# Side-chain changes in a nanobody against an Actinomycetaceae toxin

The nanobody covered a patch of strands, a short helical stretch and neighbouring loops on its target, the toxin component of an Actinomycetaceae toxin-antitoxin system. Aromatic and aliphatic side chains lay along the strands, while histidines and arginines supplied polarity and positive charge.

Target sequence: MRFEFTDSADKHGIPHADAEYAVMHHVDYEILHPRRPGEQSFMFVGLPHALARRYLEVGVAVDGRGRRIVFHAMEVTDLYRHLLPPTDQ

Starting nanobody: EVQLVESGGGVVQPGGSLRLSCAASGFTIADYIMSWVRQAPGKGPEWVSWIIVAIGLAIYADSVKGRFTISRDNSKNTLYLQMNSLRPEDTALYYCATDGGGGGGIDSSSQGTLVTVSS

Predicted complex (target, then binder):
Amino acid sequence: MRFEFTDSADKHGIPHADAEYAVMHHVDYEILHPRRPGEQSFMFVGLPHALARRYLEVGVAVDGRGRRIVFHAMEVTDLYRHLLPPTDQ
Amino acid sequence: EVQLVESGGGVVQPGGSLRLSCAASGFTIADYIMSWVRQAPGKGPEWVSWIIVAIGLAIYADSVKGRFTISRDNSKNTLYLQMNSLRPEDTALYYCATDGGGGGGIDSSSQGTLVTVSS
Repeated sequence: MRFEFTDSADKHGIPHADAEYAVMHHVDYEILHPRRPGEQSFMFVGLPHALARRYLEVGVAVDGRGRRIVFHAMEVTDLYRHLLPPTDQ
Repeated sequence: EVQLVESGGGVVQPGGSLRLSCAASGFTIADYIMSWVRQAPGKGPEWVSWIIVAIGLAIYADSVKGRFTISRDNSKNTLYLQMNSLRPEDTALYYCATDGGGGGGIDSSSQGTLVTVSS
């Protein structure tokens, strides 16, 4: 699998394929404080598919072995709305 | 047949530079996340960088950020790693990989090219 998902990533009911699409076709991202030593974490914002109108925020950690772990996925919140294109804020 | 063939490794002094290449055949890199991974002697693999090839977004391990640059040339189906300000701790076997399509993160990888940084 291109991405692995934690239980916390499933909390808001976002299908895994939608979260993956949002990362692969993101409009922007932000670097997050690492969850663990040796990991690097990011919040991506992007659409869940080509015809979607509502953005997702998707949290991804990359561990020292290059595994991509989605730990968070939900409809974009105010905390990350600044990452959207200006017309969609 | 999927193949990844890397080149550009060698011996360099601390502070030096090298550029690694990874030529892909049997698939189009623009459809994938591509990575560079390194493995120091006696250690497990360490992720260096990955790129969402279609849009050119590159992400780096903290240990190499600011010194290494991943890039690609889609017309040559080739991935690159420019390594600057090399340190002895960068000594490792470097290989490129595709996104993980069936076995625990990194499925298809090249054989690796040795980079040795020593004074």

Numbering runs sequentially along each chain, without an antibody scheme. All structures and shifts in binding were computed, and none was measured.

At the start, binder Trp50, Leu57 and Ile59 covered the target's strand residues Tyr29, Phe42, Phe44, Val62 and Arg68. Binder Ile33 met target Arg2, Met24 and Arg68, and binder Trp47 lay against target Arg65 and Gly66. Each new design was made from, and compared with, the best so far, called the working design.

## L57E

L57E gave a better predicted binder and became the working design. Leucine had rested on target Tyr29 and Phe44, whereas glutamate lay against target His26, a plausible partner for an acid. Elsewhere, binder Asp31 gained a backbone hydrogen bond to target Arg2, and binder Pro45 reached target Gly64 and Arg65, so the benefit may have been partly indirect.

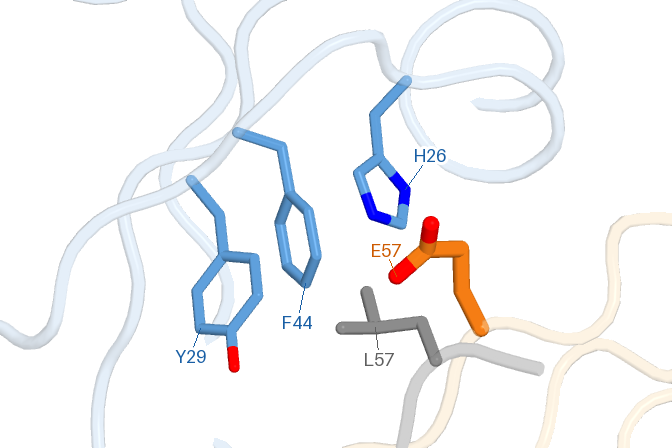
L57E is shown with the old side chain gray, the new one orange, and target His26, Tyr29 and Phe44 blue. Only one of the repeated predictions is pictured each time, with dashes for its possible hydrogen bonds; some don't hold up in repeat predictions, and the text doesn't count them.

## A54R

With A54R the design ranked far worse. Alanine had made no lasting target contact, and the arginine variant could not be placed reliably. No lost contact explained this, although the added length or positive charge may have been unwelcome.

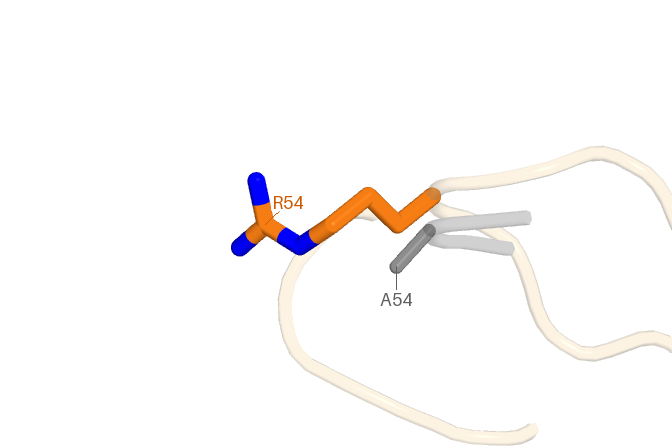
A54R is overlaid on the working design's pose, with no target residue near enough to draw.

## W50E

W50E made a far poorer predicted binder. Tryptophan had lain against target Phe44 and Arg68, and no dependable arrangement emerged without it. Glutamate could in principle pair with arginine, but probably could not replace the ring's broad packing surface.

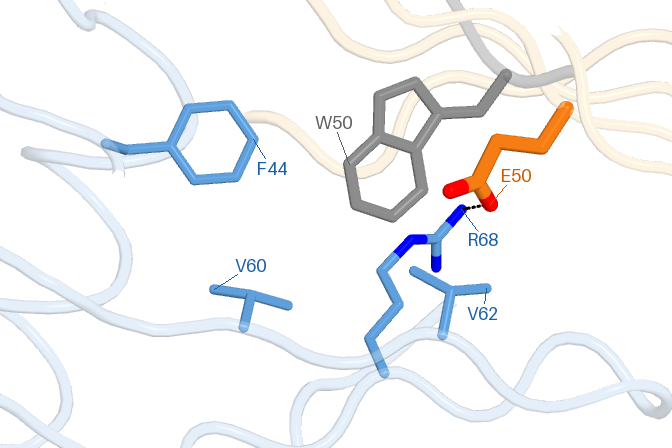
W50E appears with target Phe44, Val60, Val62 and Arg68.

## D31M

The D31M design ranked far worse, and its position on the target was uncertain. Binder Asp31 had made a backbone hydrogen bond to target Arg2, which alone did not explain a side-chain preference. Its negative charge may have suited the arginine-rich surface.

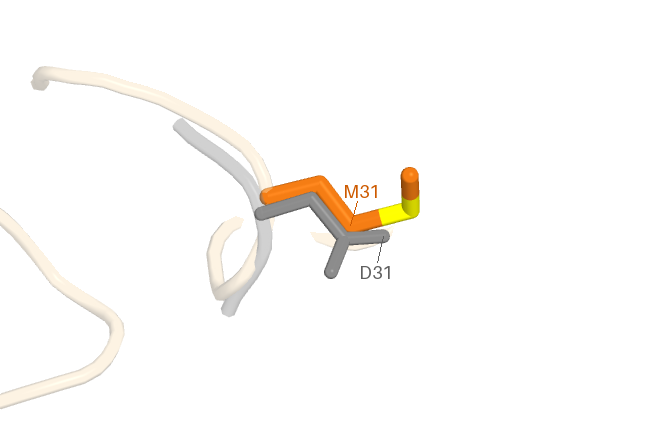
D31M is laid onto the earlier pose, with no target residue in drawing range.

## Y32A

Y32A produced a far better predicted binder and was carried forward with L57E. Both tyrosine and alanine only grazed target Arg2, but binder Asp107 gained a hydrogen bond to the backbone of target Met1. Removing a bulky ring that contributed little contact may have let its neighbours settle.

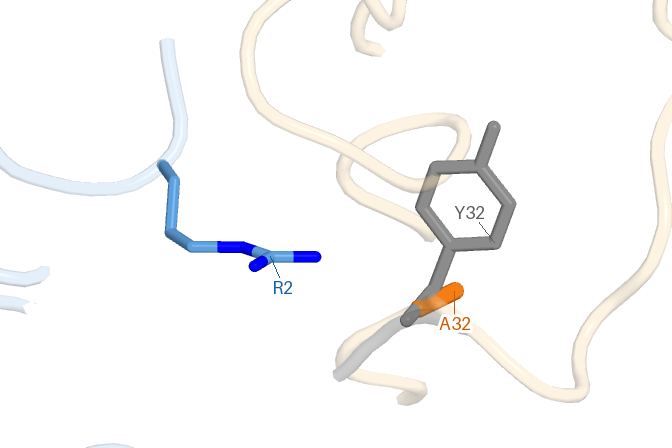
Y32A is shown beside target Arg2.

## I59R + D99E

Together, I59R + D99E ranked far worse and yielded no trustworthy complex. Binder Ile59 had nestled against target Tyr29, Phe42 and Phe44, while binder Asp99 had formed a salt bridge with target Arg2. Either a charge in the aromatic patch or a displaced acid could have been responsible.

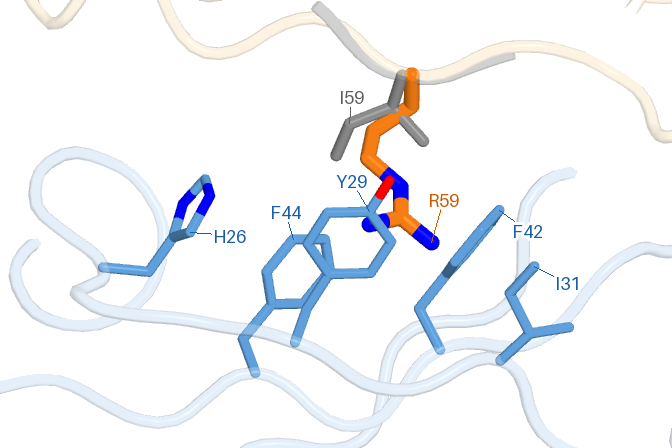
I59R is overlaid on the earlier pose among target His26, Tyr29, Ile31, Phe42 and Phe44.

## A58P + D107R

A58P + D107R was a far poorer predicted binder, with no settled placement. Binder Ala58 had only brushed target Tyr29, and binder Asp107 had bonded to the backbone of target Met1. Proline might have distorted the binder's strand, or charge reversal might have disrupted that bond. The two effects were not separated.

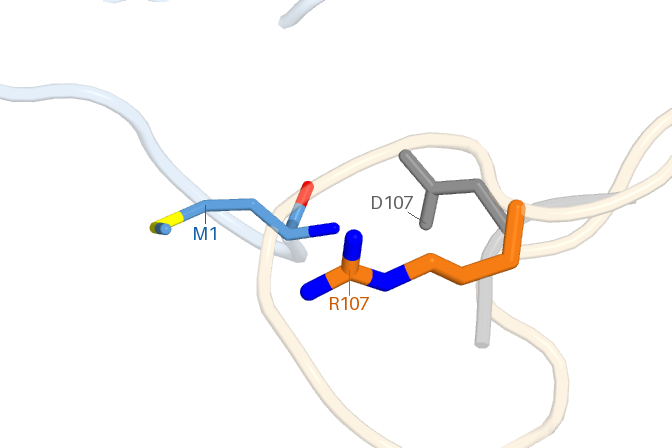
D107R is laid onto the earlier pose beside target Met1.

## D99E

On its own, D99E ranked far worse. Aspartate had paired with target Arg2, and the glutamate variant found no reliable fit despite keeping the charge. One extra methylene was apparently too much. This change could therefore account for the I59R + D99E result, leaving the effect of I59R unknown.

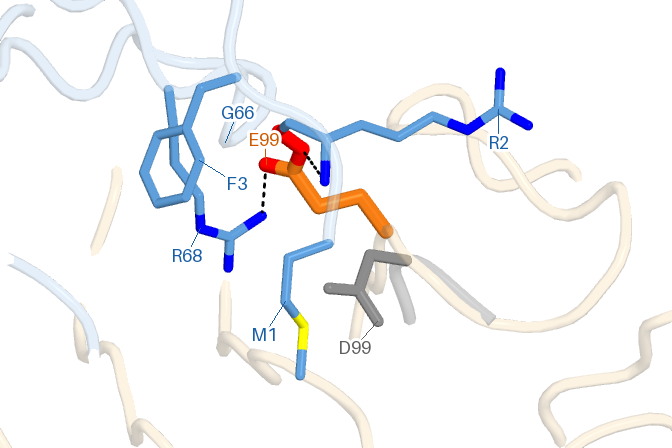
D99E appears with target Met1, Arg2, Phe3, Gly66 and Arg68.

## I33A

I33A gave a far poorer predicted binder. Isoleucine had fitted against target Arg2, Met24 and Arg68, and with alanine the complex was poorly defined. A methyl group probably could not fill the space between the methionine and the two arginines.

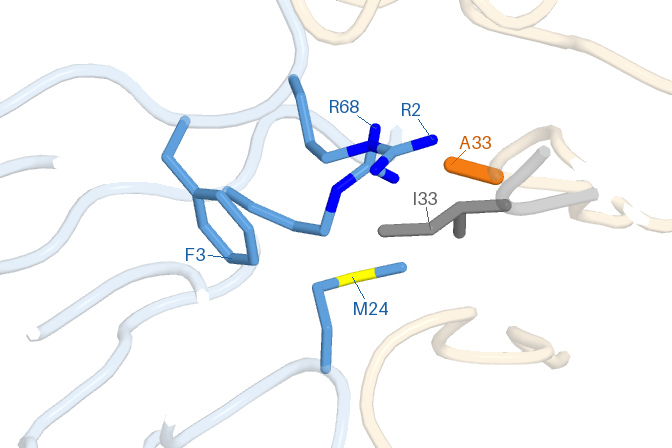
I33A is superimposed on the earlier pose with target Arg2, Phe3, Met24 and Arg68.

## A58V

The design carrying A58V ranked far worse. Valine, like alanine, only skimmed target Tyr29, so the contacts offered no explanation. Crowding within the binder was one possibility.

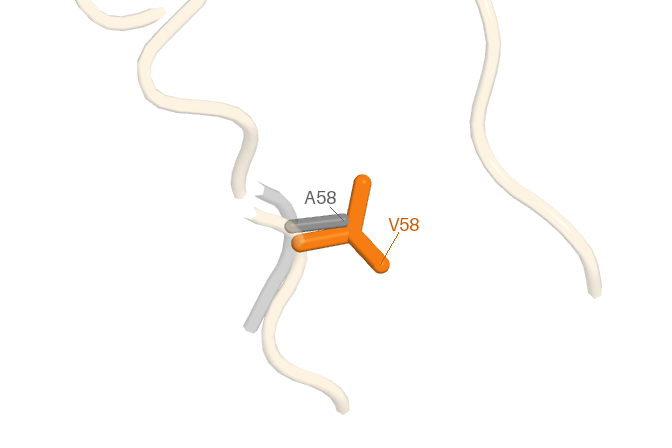
A58V is shown with no target residue close enough to draw.

## I55R + D107Y

I55R + D107Y ranked about the same and was not kept. Binder Arg55 retained isoleucine's contact with target His25 and added hydrogen bonds to the backbone of target Met24 and His26. At binder position 107, the hydrogen bond moved from the backbone of target Met1 to that of Arg65. The extra bonds brought no net gain, perhaps because polar groups must shed water to form them.

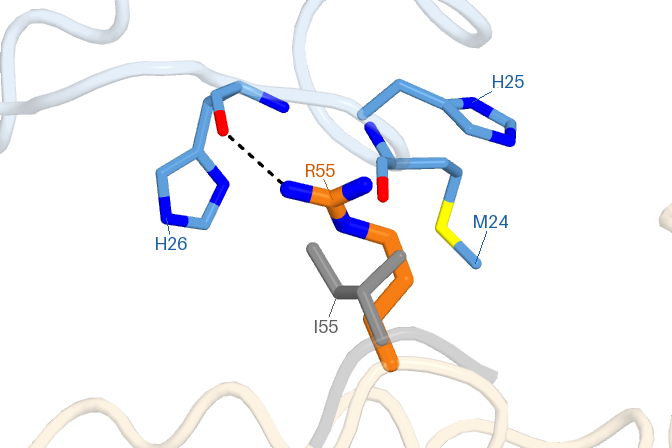
I55R appears with target Met24, His25 and His26.

## D99Y

D99Y made a far poorer predicted binder whose placement was unresolved. Tyrosine removed the charge that had paired with target Arg2 and added bulk. Taken with D99E, this suggested a need for both negative charge and short reach.

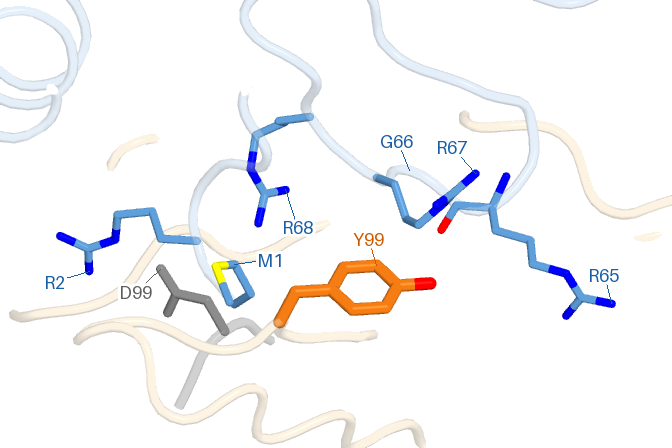
D99Y is overlaid on the earlier pose near target Met1, Arg2, Arg65, Gly66, Arg67 and Arg68.

## D31I + I55L

The pair D31I + I55L ranked far worse. Binder Asp31 had bonded to target Arg2 and binder Ile55 had touched target His25, but the variant had no convincing orientation. The D31M result made loss of the aspartate a reasonable suspect, without clearing the leucine.

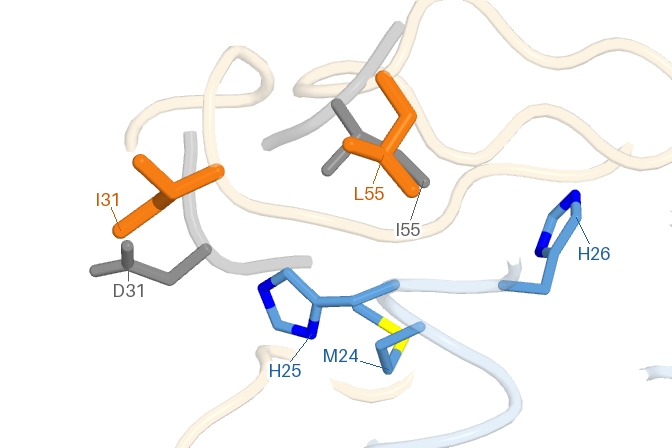
D31I + I55L is shown with target Met24, His25 and His26.

## I55T + E57L

I55T + E57L was a far better predicted binder and became the working design. Threonine kept isoleucine's contact with target His25 and also packed against and hydrogen-bonded to target His26. The restored leucine touched His26, as glutamate had, and regained target Tyr29 and Phe44.

The nanobody also shifted. Its Trp47 gained contact with target Arg65, and its Trp50 reached target Val62 and bonded to the backbone of target Gly66. Binder Pro45 left target Gly64 and Arg65, and binder Glu46 lost its backbone bond with Gly64.

Since glutamate had earlier outranked leucine, the preference at position 57 may have depended on its neighbours. Threonine perhaps satisfied the histidine while leucine covered the aromatic rings, but neither change was tested alone in this background.

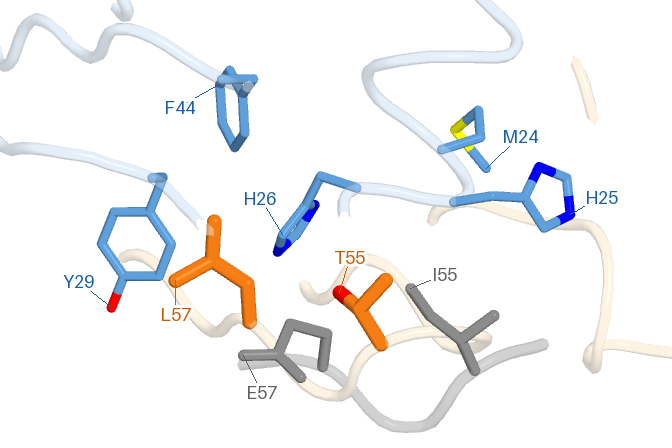
I55T + E57L appears with target Met24, His25, His26, Tyr29 and Phe44.

## I52M + I59F

With I52M + I59F the design ranked worse. Binder position 52 traded target Met24 for Val23 and Phe44, while position 59 kept target Phe42 and added Val62. Binder Asp31 and Ala54 gained contacts with target His25. However, binder Ile33, Trp47 and Tyr60 lost their respective contacts with target Arg2, Gly64 and Gln40, which may have outweighed the gains.

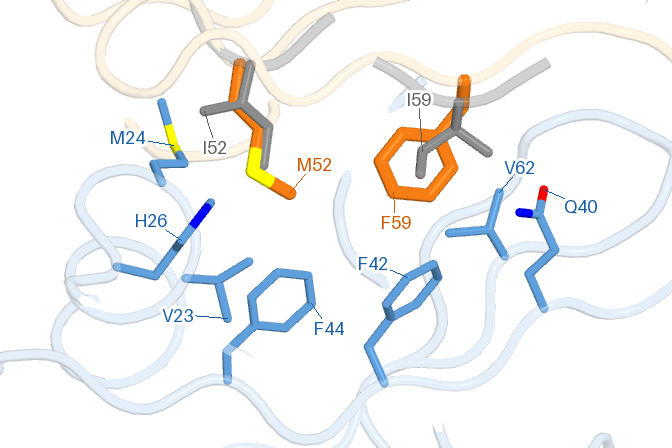
I52M + I59F is shown among target Val23, Met24, His26, Gln40, Phe42, Phe44 and Val62.

## A54G + I59F

A54G + I59F ranked far worse. Glycine lost alanine's faint contact with target Met24 and His25. Phenylalanine kept target Phe42 and, along with binder Ile52, reached target Phe44, but binder Trp47 and Trp50 came away from target Gly64 and Gly66, respectively. Both I59F designs thus lost contacts with this loop, hinting that the ring disturbed the fit, although glycine's flexibility could also have mattered.

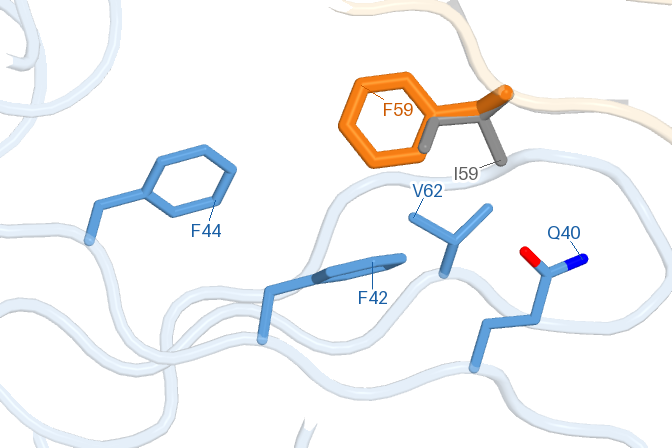
I59F appears with target Gln40, Phe42, Phe44 and Val62.

## T28D

T28D left the ranking essentially unchanged and was not retained. Neither side chain made steady contact with the target. A hydrogen bond between binder Lys65 and target Gln40 disappeared at no evident cost.

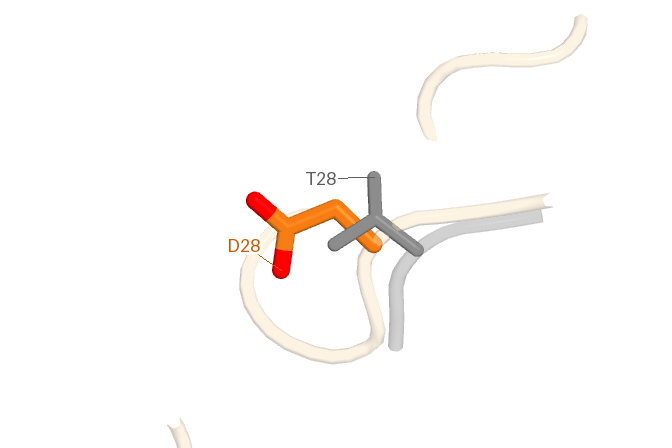
T28D is shown with no target residue within drawing distance.

## A54Y

A54Y was a comparable predicted binder and was not carried forward. Tyrosine leaned on target His25, where alanine had only grazed Met24 and His25. Tolerance of this ring argued against size alone as the problem with A54R, though that change was made in a different working design.

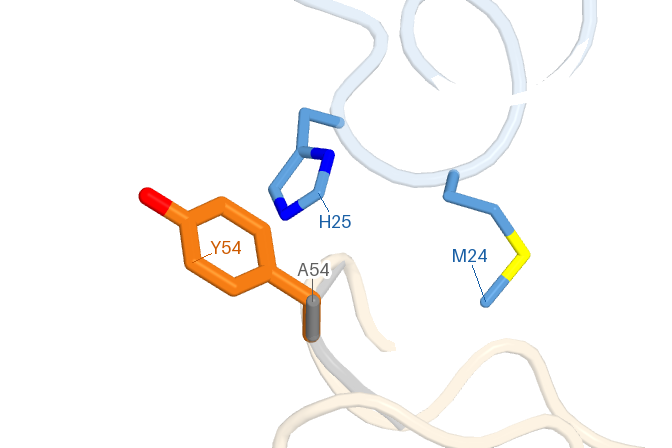
A54Y appears beside target Met24 and His25.

## The overall best design

The best design came from the I55T + E57L step. With Leu57 restored, it differed from the start only by Y32A + I55T. It ranked far better than the start, and its interface was predicted with confidence.

Final nanobody: EVQLVESGGGVVQPGGSLRLSCAASGFTIADAIMSWVRQAPGKGPEWVSWIIVATGLAIYADSVKGRFTISRDNSKNTLYLQMNSLRPEDTALYYCATDGGGGGGIDSSSQGTLVTVSS

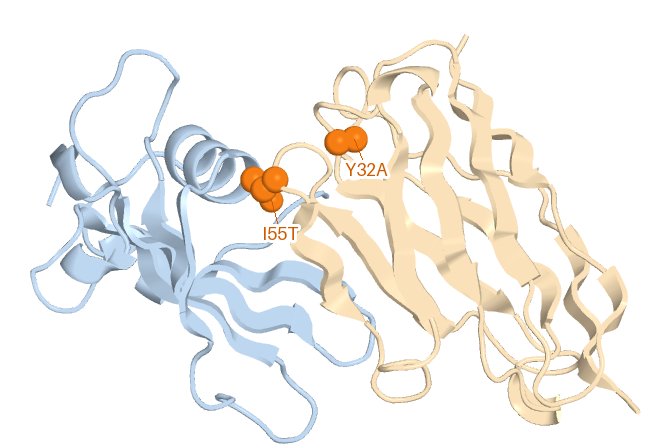
The final complex shows the target pale blue, the binder pale orange and the Y32A + I55T side chains as orange spheres.

## What this target wanted from a binder

The predictions favored a hydrophobic centre. Binder Ile33 sat against target Arg2, Phe3, Met24 and Arg68, and binder Trp50 spread its ring over target Val62, Gly66 and Arg68, with binder Trp47 covering the adjoining loop. The binder's aliphatic Leu57 and Ile59 lay on target Tyr29, Phe42 and Phe44, although glutamate had also served at 57.

Around that centre, they favored short side chains on the binder: alanine at 32, aspartate at 31, and threonine at 55, alongside Leu57, to bond with target His26. Aspartate was also preferred at 99, where its salt-bridge partner was target Arg2 in an earlier design and Arg68 in the final one.

The predictions disfavored shrinking binder Ile33, putting an acid in place of Trp50, enlarging Asp99, making position 31 hydrophobic, and introducing arginine at 54 or valine at 58. Proline at 58 and larger residues at 59 were suspect only from paired changes. Added contacts did not by themselves improve predicted binding, especially when established ones were lost.